# Designing a nanobody against an inhibitor I9 domain

The target is an inhibitor I9 domain-containing protein from Dacrymycetaceae.

Target sequence: MSSQKFLVLVDKSATQAQMDQTASDIESKGGKIVDTWTSALKGFSVEISPEDLKGLQSLQGSNNFISTIEPDGEVRIN

Starting nanobody, numbered sequentially along the chain: QVQLVESGGGLVQAGGSLRLSCAVSGRIRISAVIGWFRQAPGKEREFVATIARIIDFTLYADSVKGRFTISRDTAKNMVFLQMNSLKIEDTALYYCAVGNNPDFDKLMEAEMYDYWGQGTQVTVSS

Predicted complex (target, then binder):
Amino acid sequence: MSSQKFLVLVDKSATQAQMDQTASDIESKGGKIVDTWTSALKGFSVEISPEDLKGLQSLQGSNNFISTIEPDGEVRIN
Amino acid sequence: QVQLVESGGGLVQAGGSLRLSCAVSGRIRISAVIGWFRQAPGKEREFVATIARIIDFTLYADSVKGRFTISRDTAKNMVFLQMNSLKIEDTALYYCAVGNNPDFDKLMEAEMYDYWGQGTQVTVSS
């Protein structure tokens, strides 16, 4: 089973300490952080296996700074 | 593998308004951003604004904040740039561009954009 990519967005008001804690939370659930953004928006690009996905999604309940978790993939348009 | 077609350019008097459109086709990522850059004669290409396809995210150059608004129609795969209170300094060739694998900390850099349209000319006269 191949890893999937997700965007994990964090509330813009989050401090650096809260960003660091969120990164640790993601990694504790089996997520691999590919990119981190702290300027125009706050968040992470995360790779995760299908087996660990429910654990990652549970972070929205346990980490109050996560605003959304969105799958990333390819689409055909027009 | 991605095509971008700009339209809506033209000649307008200072203080006027103009709306640019960008039609996007092909295969792109859900996380892609679509942006506008501009290039005036004798100047380097300049970031104007960008919008994410799916997440609620926009970014503007300081020189256009409050005057320009970027928006999208996801169902039609269109991106728009509403340009109000136009100044002579806004005269340029305006390019639509797609950043297919964006780094959200570097979206003002032209290097983040993989596909570019041919451009549409905006000319602001006094």

All structures and outcomes here are computed predictions, not experimental measurements.

## Round 1: V33->I and G99->L

Provided V33->I and G99->L are both present, the binder's hold on the target is predicted to loosen. Neither position 33 (CDR1) nor 99 (CDR3) makes a lasting target contact, before or after. Binder V24 loses its packing against target I77, so the effect may be indirect. The starting sequence remains the working design.

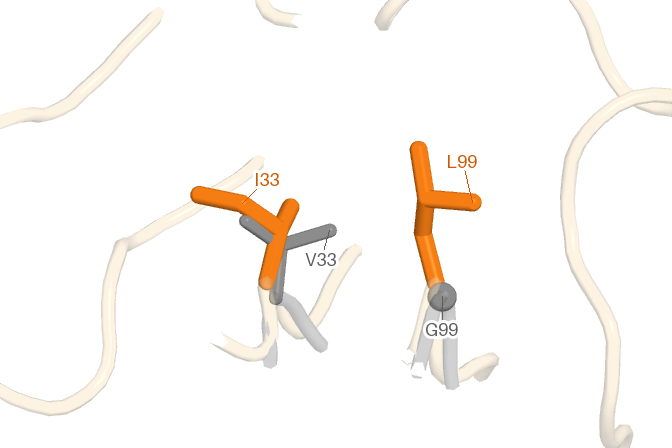
V33->I and G99->L, with old side chains gray and new ones orange; target residues, blue elsewhere, are too distant to appear. In every panel, a dashed line is a polar contact in that particular model; some don't hold up in repeat predictions, and the text doesn't count them.

## Round 2: G26->T

G26->T renders the binder far less potent at binding the target, by prediction. G26 in CDR1 forms a backbone hydrogen bond with target I77, while the threonine variant cannot be placed reliably. This spot may need glycine's small size or unusual backbone freedom. The glycine stays.

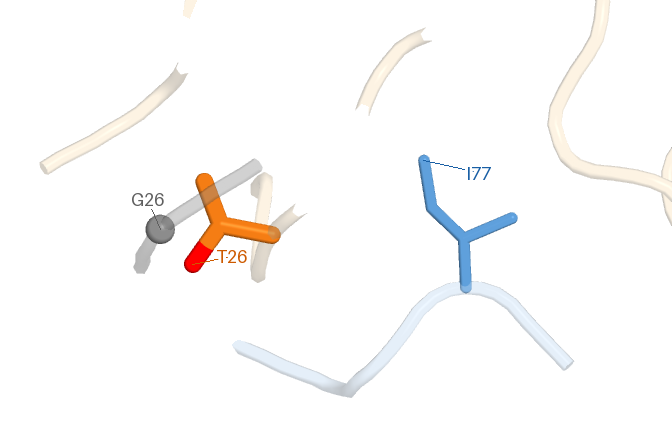
G26->T beside target I77.

## Round 3: P102->L

Seemingly, the P102->L variant's predicted affinity is lower than the working design's. In CDR3, proline only grazes target W37, whereas position 102 as leucine hydrogen-bonds to it through the backbone. Binder D105 also gains a bond to the backbone of target A40.

However, binder V24, R27 and D105 lose packing against target I77, E74 and W37, respectively. Those losses may outweigh the new bonds, and the change is dropped.

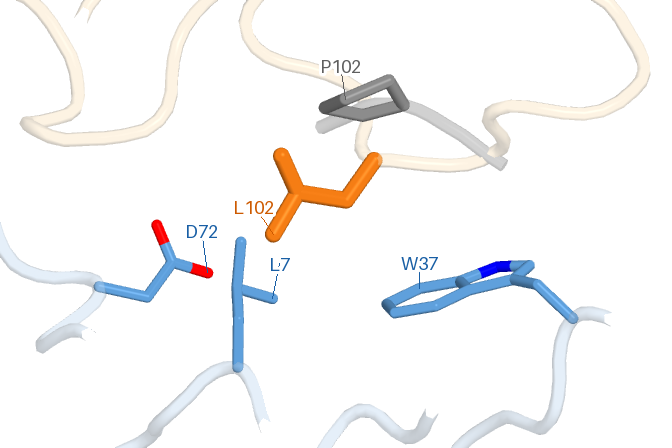
P102->L with target L7, W37 and D72.

## Round 4: I30->V and F57->V

Binding is modelled for I30->V with F57->V, and the pair helps. Position 30 in CDR1 keeps its backbone bond with target G73 but stops packing against D72, G73 and V75. Position 57 in CDR2 leaves target A40 and still rests on L41.

Lost contacts do not explain a gain, though smaller side chains may let the loops settle more easily. Neither change can be credited alone, and both enter the working design.

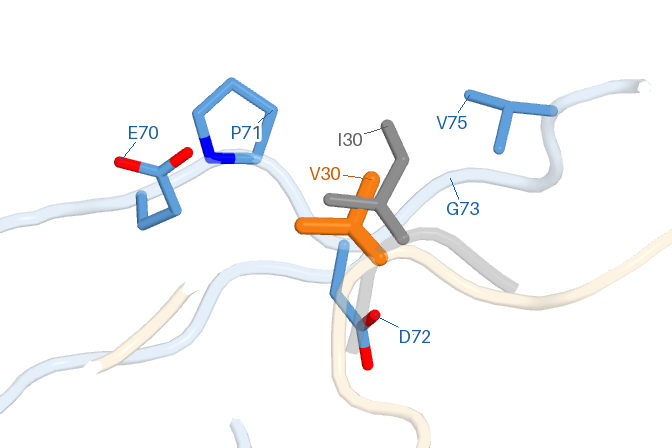
I30->V with target E70 to G73 and V75.

## Round 5: R53->L and F104->V

The variant with R53->L and F104->V is likely to bind far less avidly than the working design. R53 in CDR2 merely brushes target V75 and I77, while F104 in CDR3 lies against target W37 and L41. The variant has no dependable binding geometry. Losing the ring from that hydrophobic patch is a plausible cause, but the arginine could matter too. Both changes are dropped.

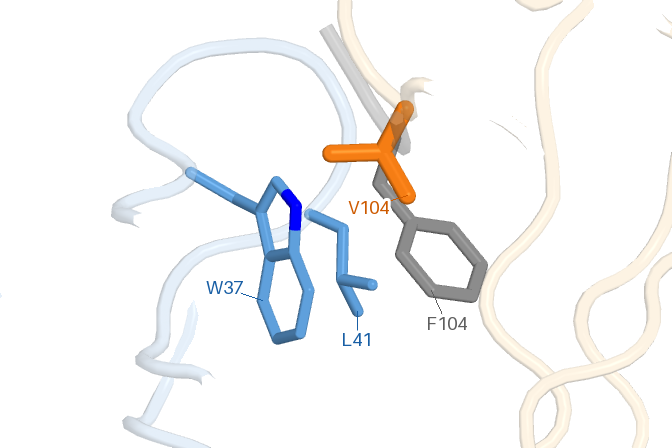
F104->V with target W37 and L41.

## Round 6: V30->S and I54->T

Provided V30->S and I54->T are both present, the binder's hold is predicted to tighten. S30 keeps the backbone bond with target G73 and adds hydrogen bonds to the backbone of target P71 and G73. Binder S31 gains packing against target D72. Position 54 in CDR2 only skims target E70, before and after.

A small hydroxyl seems well suited to this exposed backbone, although its effect is not isolated. Both changes join the working design.

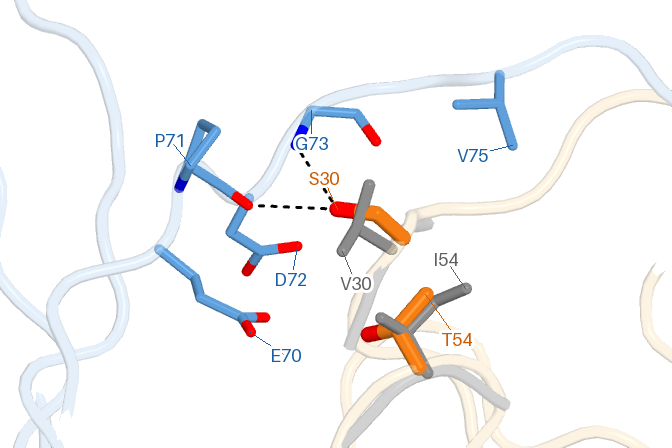
V30->S and I54->T with target E70 to G73 and V75.

## Round 7: G26->A and P102->T

Together, G26->A and P102->T render the binder far less potent in the prediction. A26 loses glycine's backbone bond with target I77, and T102, like proline, scarcely reaches target W37. Binder R53 gains packing on target V75, but binder S30 loses its bond to target P71 and binder S31 its packing on target D72.

Round 2 makes position 26 a suspect, though round 3 shows that 102 is also sensitive. Neither change is kept.

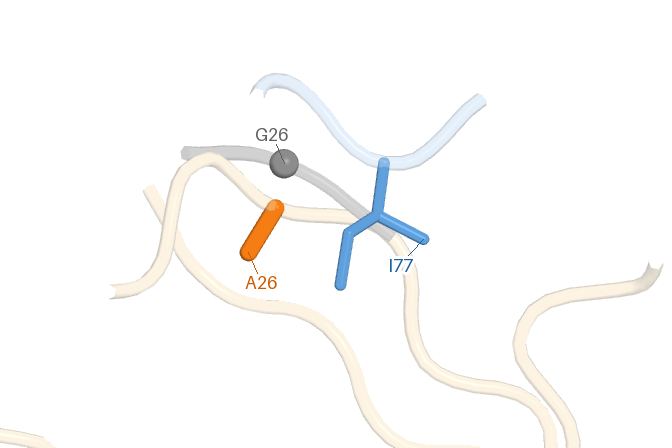
G26->A beside target I77.

## Round 8: G99->Q

Seemingly, the G99->Q variant's predicted affinity is higher than the working design's. Like glycine, glutamine makes no lasting target contact here. Elsewhere, binder T54 gains a hydrogen bond to target E70, and binder F104 a backbone bond with target A40.

Glutamine may help position the loops. Simply filling space is a doubtful explanation, since leucine here was part of a losing pair in round 1. Q99 enters the working design.

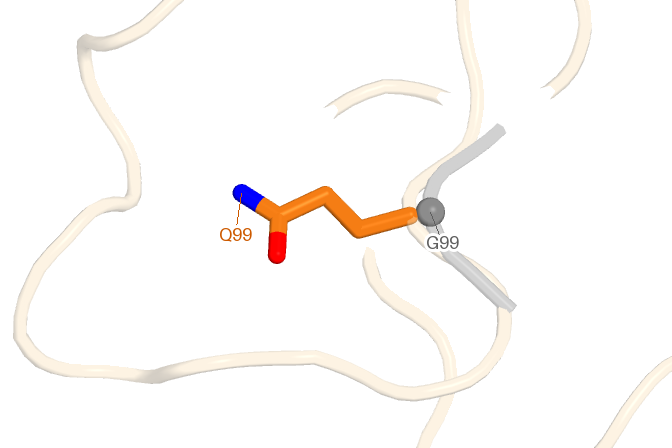
G99->Q, with no target residue near enough to draw.

## Round 9: R29->P and S31->L

Binding is modelled for R29->P with S31->L, and the pair hurts it badly. In CDR1, R29 forms a salt bridge with target D72, bonds to its backbone and packs against D72 and G73. S31 hydrogen-bonds to target D72 through both side chain and backbone, and packs against it and target L7.

No reliable complex emerges for the variant. Neither new side chain can donate a hydrogen bond, which probably leaves the aspartate short of partners. Both changes are dropped.

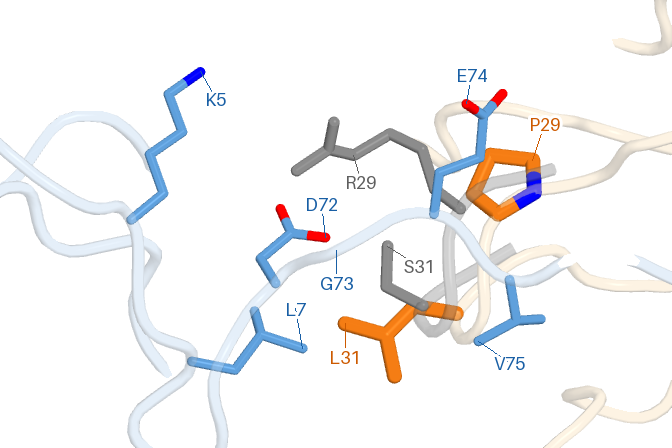
R29->P and S31->L with target K5, L7 and D72 to V75.

## Round 10: S31->H and F104->V

The variant with S31->H and F104->V is likely to bind far less avidly than the working design, and its placement is uncertain. Histidine may be too bulky for serine's place between target L7 and D72, while valine may be too short to cover target W37 and L41. Either could be responsible, so the working design stands.

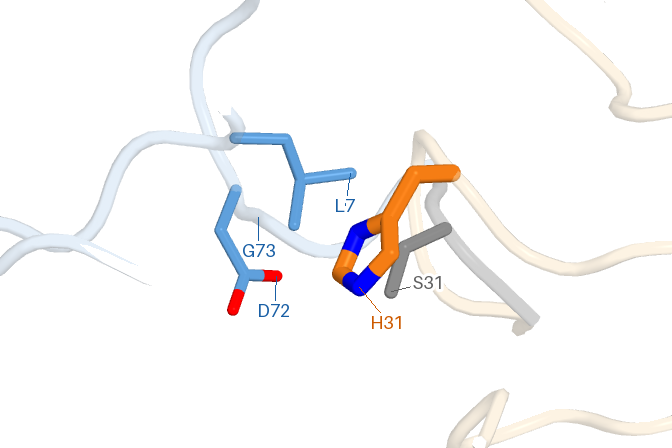
S31->H with target L7, D72 and G73.

## Round 11: R27->D

Provided R27->D is present, the binder's predicted hold stays about the same. R27 in CDR1 forms a salt bridge with target E74 but sits near the like charge of target R76. Aspartate reverses this, pairing with R76 while lying close to E74.

Each charge thus meets one attraction and one repulsion, which may explain the tie. Binder T54 also loses its bond to target E70, and binder R29 is no longer near target K5. R27 stays.

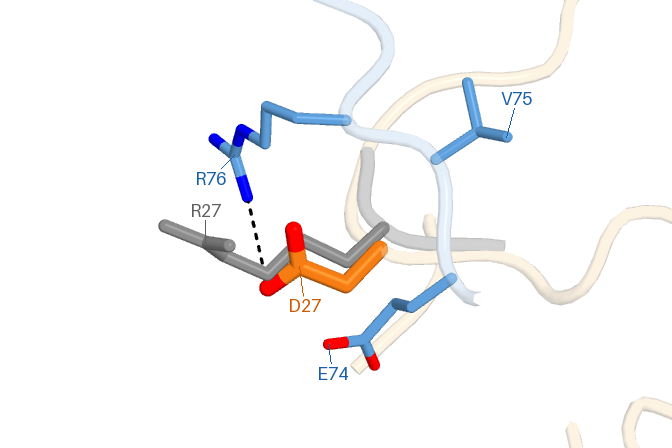
R27->D with target E74, V75 and R76.

## Round 12: D105->L

D105->L renders the binder far less potent, by prediction. D105 in CDR3 packs against target W37 and S39 and hydrogen-bonds to the backbone of target T38 and S39. Leucine is similar in shape but cannot accept those bonds, which probably explains why no trustworthy complex is found. The aspartate stays.

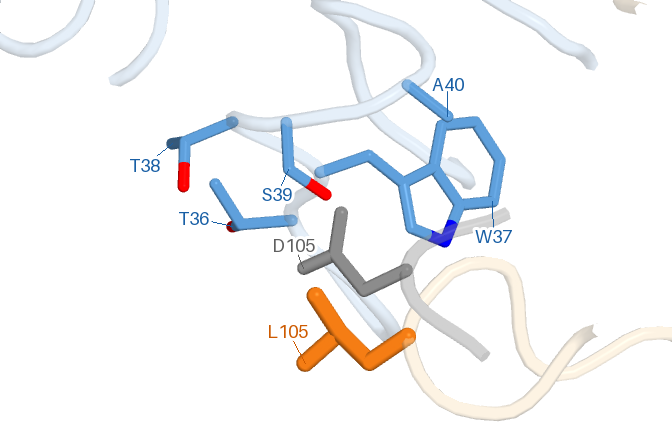
D105->L with target T36 to A40.

## Round 13: G26->W and F104->Y

Seemingly, with G26->W and F104->Y, predicted affinity is far lower than the working design's. W26 loses the backbone bond with target I77. Y104 still covers target W37 and L41 but loses the backbone bond with A40. Binder I28, R29 and S31 also shed packing against target I77, G73 and D72, respectively, suggesting that CDR1 shifts. The two effects cannot be separated, and both changes are dropped.

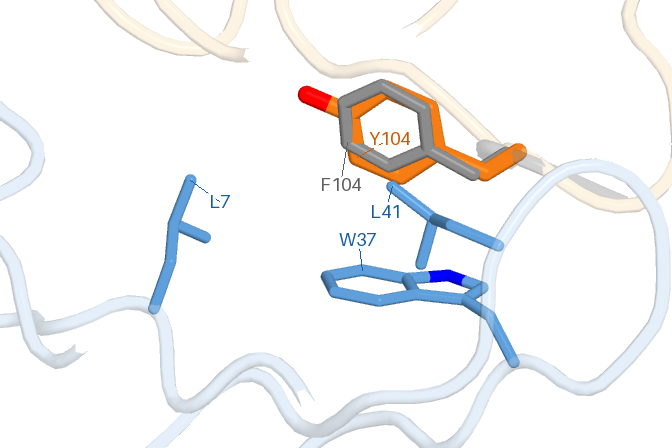
F104->Y with target L7, W37 and L41.

## Round 14: I28->L

Binding is modelled for I28->L, which neither helps nor hurts. This CDR1 position keeps its backbone bond with target V75 but no longer packs against target I77. The backbone pairing appears to matter more than the exact side-chain shape. I28 stays.

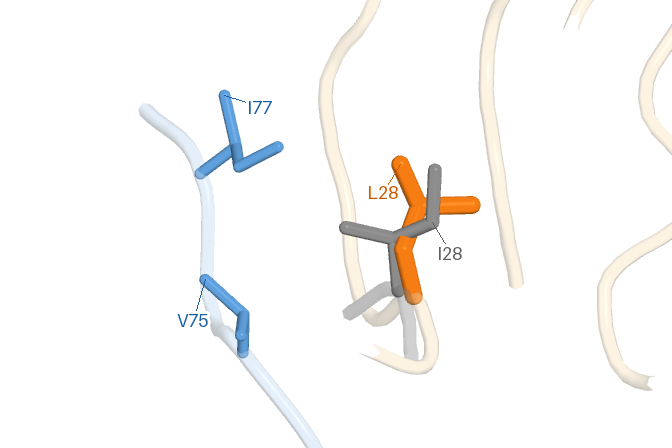
I28->L with target V75 and I77.

## Round 15: G26->M and I28->W

The variant with G26->M and I28->W is likely to bind far less avidly than the working design. W28 keeps both of isoleucine's contacts, but M26 loses the backbone bond with target I77. Binder R53 gains packing on target V75, while binder R29, S31 and T54 lose contacts with target G73, D72 and E70, respectively.

The pattern again points toward position 26, without clearing the tryptophan. Neither change is kept.

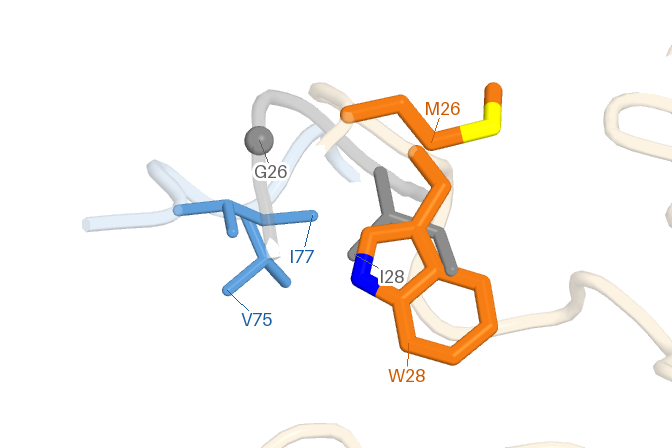
I28->W and G26->M with target V75 and I77.

## Round 16: R29->L and P102->G

Provided R29->L and P102->G are both present, the binder's hold is predicted to loosen sharply. L29 rests on target E74, giving up arginine's contacts with target D72 and G73. G102 stays at the fringe of target W37.

New hydrogen bonds join binder S30 to target D72 and binder N101 to target K5, but binder S30, S31 and T54 lose contacts with target P71, D72 and E70, respectively. The missing salt bridge and a floppier CDR3 could both contribute. Both changes are dropped.

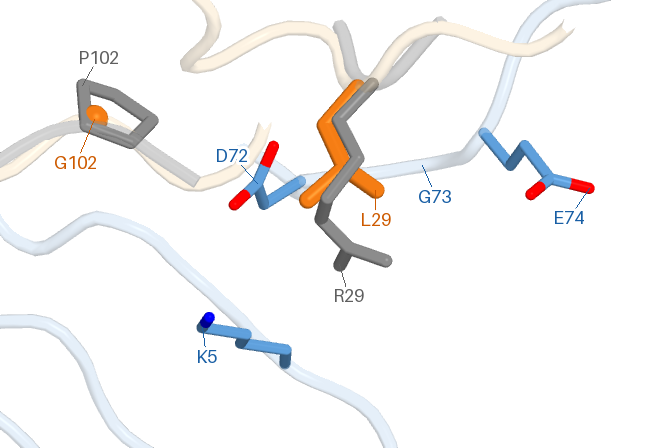
R29->L and P102->G with target K5 and D72 to E74.

## Round 17: F104->W

F104->W renders the binder far less potent in the prediction. Tryptophan still lies against target W37 and L41, but the backbone bond with target A40 disappears, as with tyrosine. Binder I55 also loses its packing on target L7. The larger ring may push the loops out of place, so F104 stays.

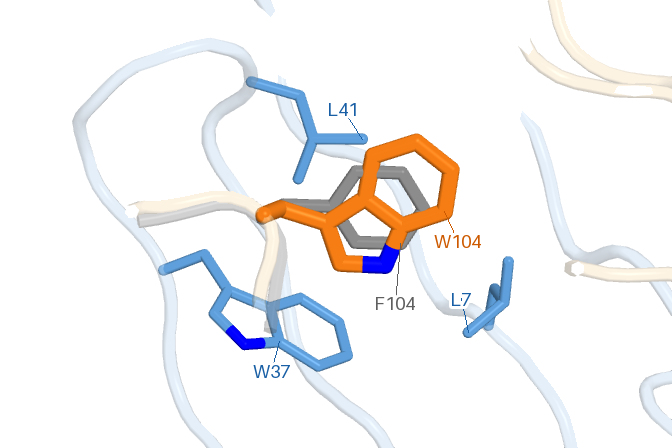
F104->W with target L7, W37 and L41.

## What this target wants from a binder

The best design is the one from round 8, carrying I30->S, I54->T, F57->V and G99->Q. It is predicted to bind far better than the starting nanobody, with a confidently modelled interface.

Final sequence: QVQLVESGGGLVQAGGSLRLSCAVSGRIRSSAVIGWFRQAPGKEREFVATIARTIDVTLYADSVKGRFTISRDTAKNMVFLQMNSLKIEDTALYYCAVQNNPDFDKLMEAEMYDYWGQGTQVTVSS

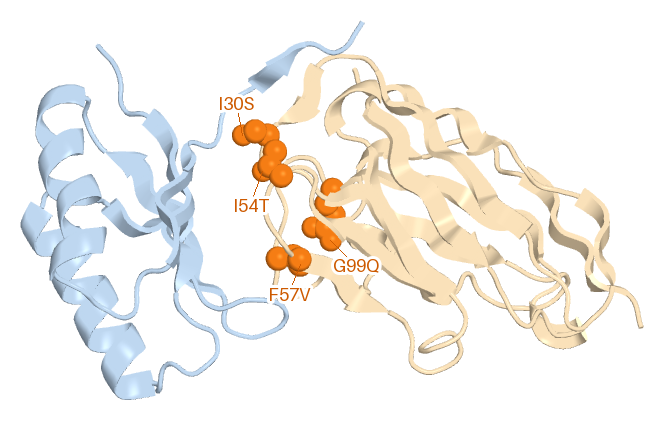
The final complex, with the target pale blue, the binder pale orange and the changed side chains as orange spheres.

The predictions favor a CDR1 that pairs its backbone with the target's C-terminal stretch, joining binder 26, 28 and 30 to target I77, V75 and G73. They favor glycine at binder 26, a small hydroxyl at 30, and R29 and S31 around target D72. Position 27 tolerates either charge, and 28 takes isoleucine or leucine.

In CDR3, they favor phenylalanine at 104 against target W37 and L41, aspartate at 105 for the target's T38 and S39 backbone, and Q99 and P102 in apparent support. In CDR2, T54 bonds to target E70, while I55 and V57 offer aliphatic surfaces to target L7, L9 and L41.

The predictions argue against replacing binder G26, enlarging or shrinking F104, or putting hydrophobic side chains in place of the polar ones at 29, 31 and 105, though several of these changes were tried only in pairs.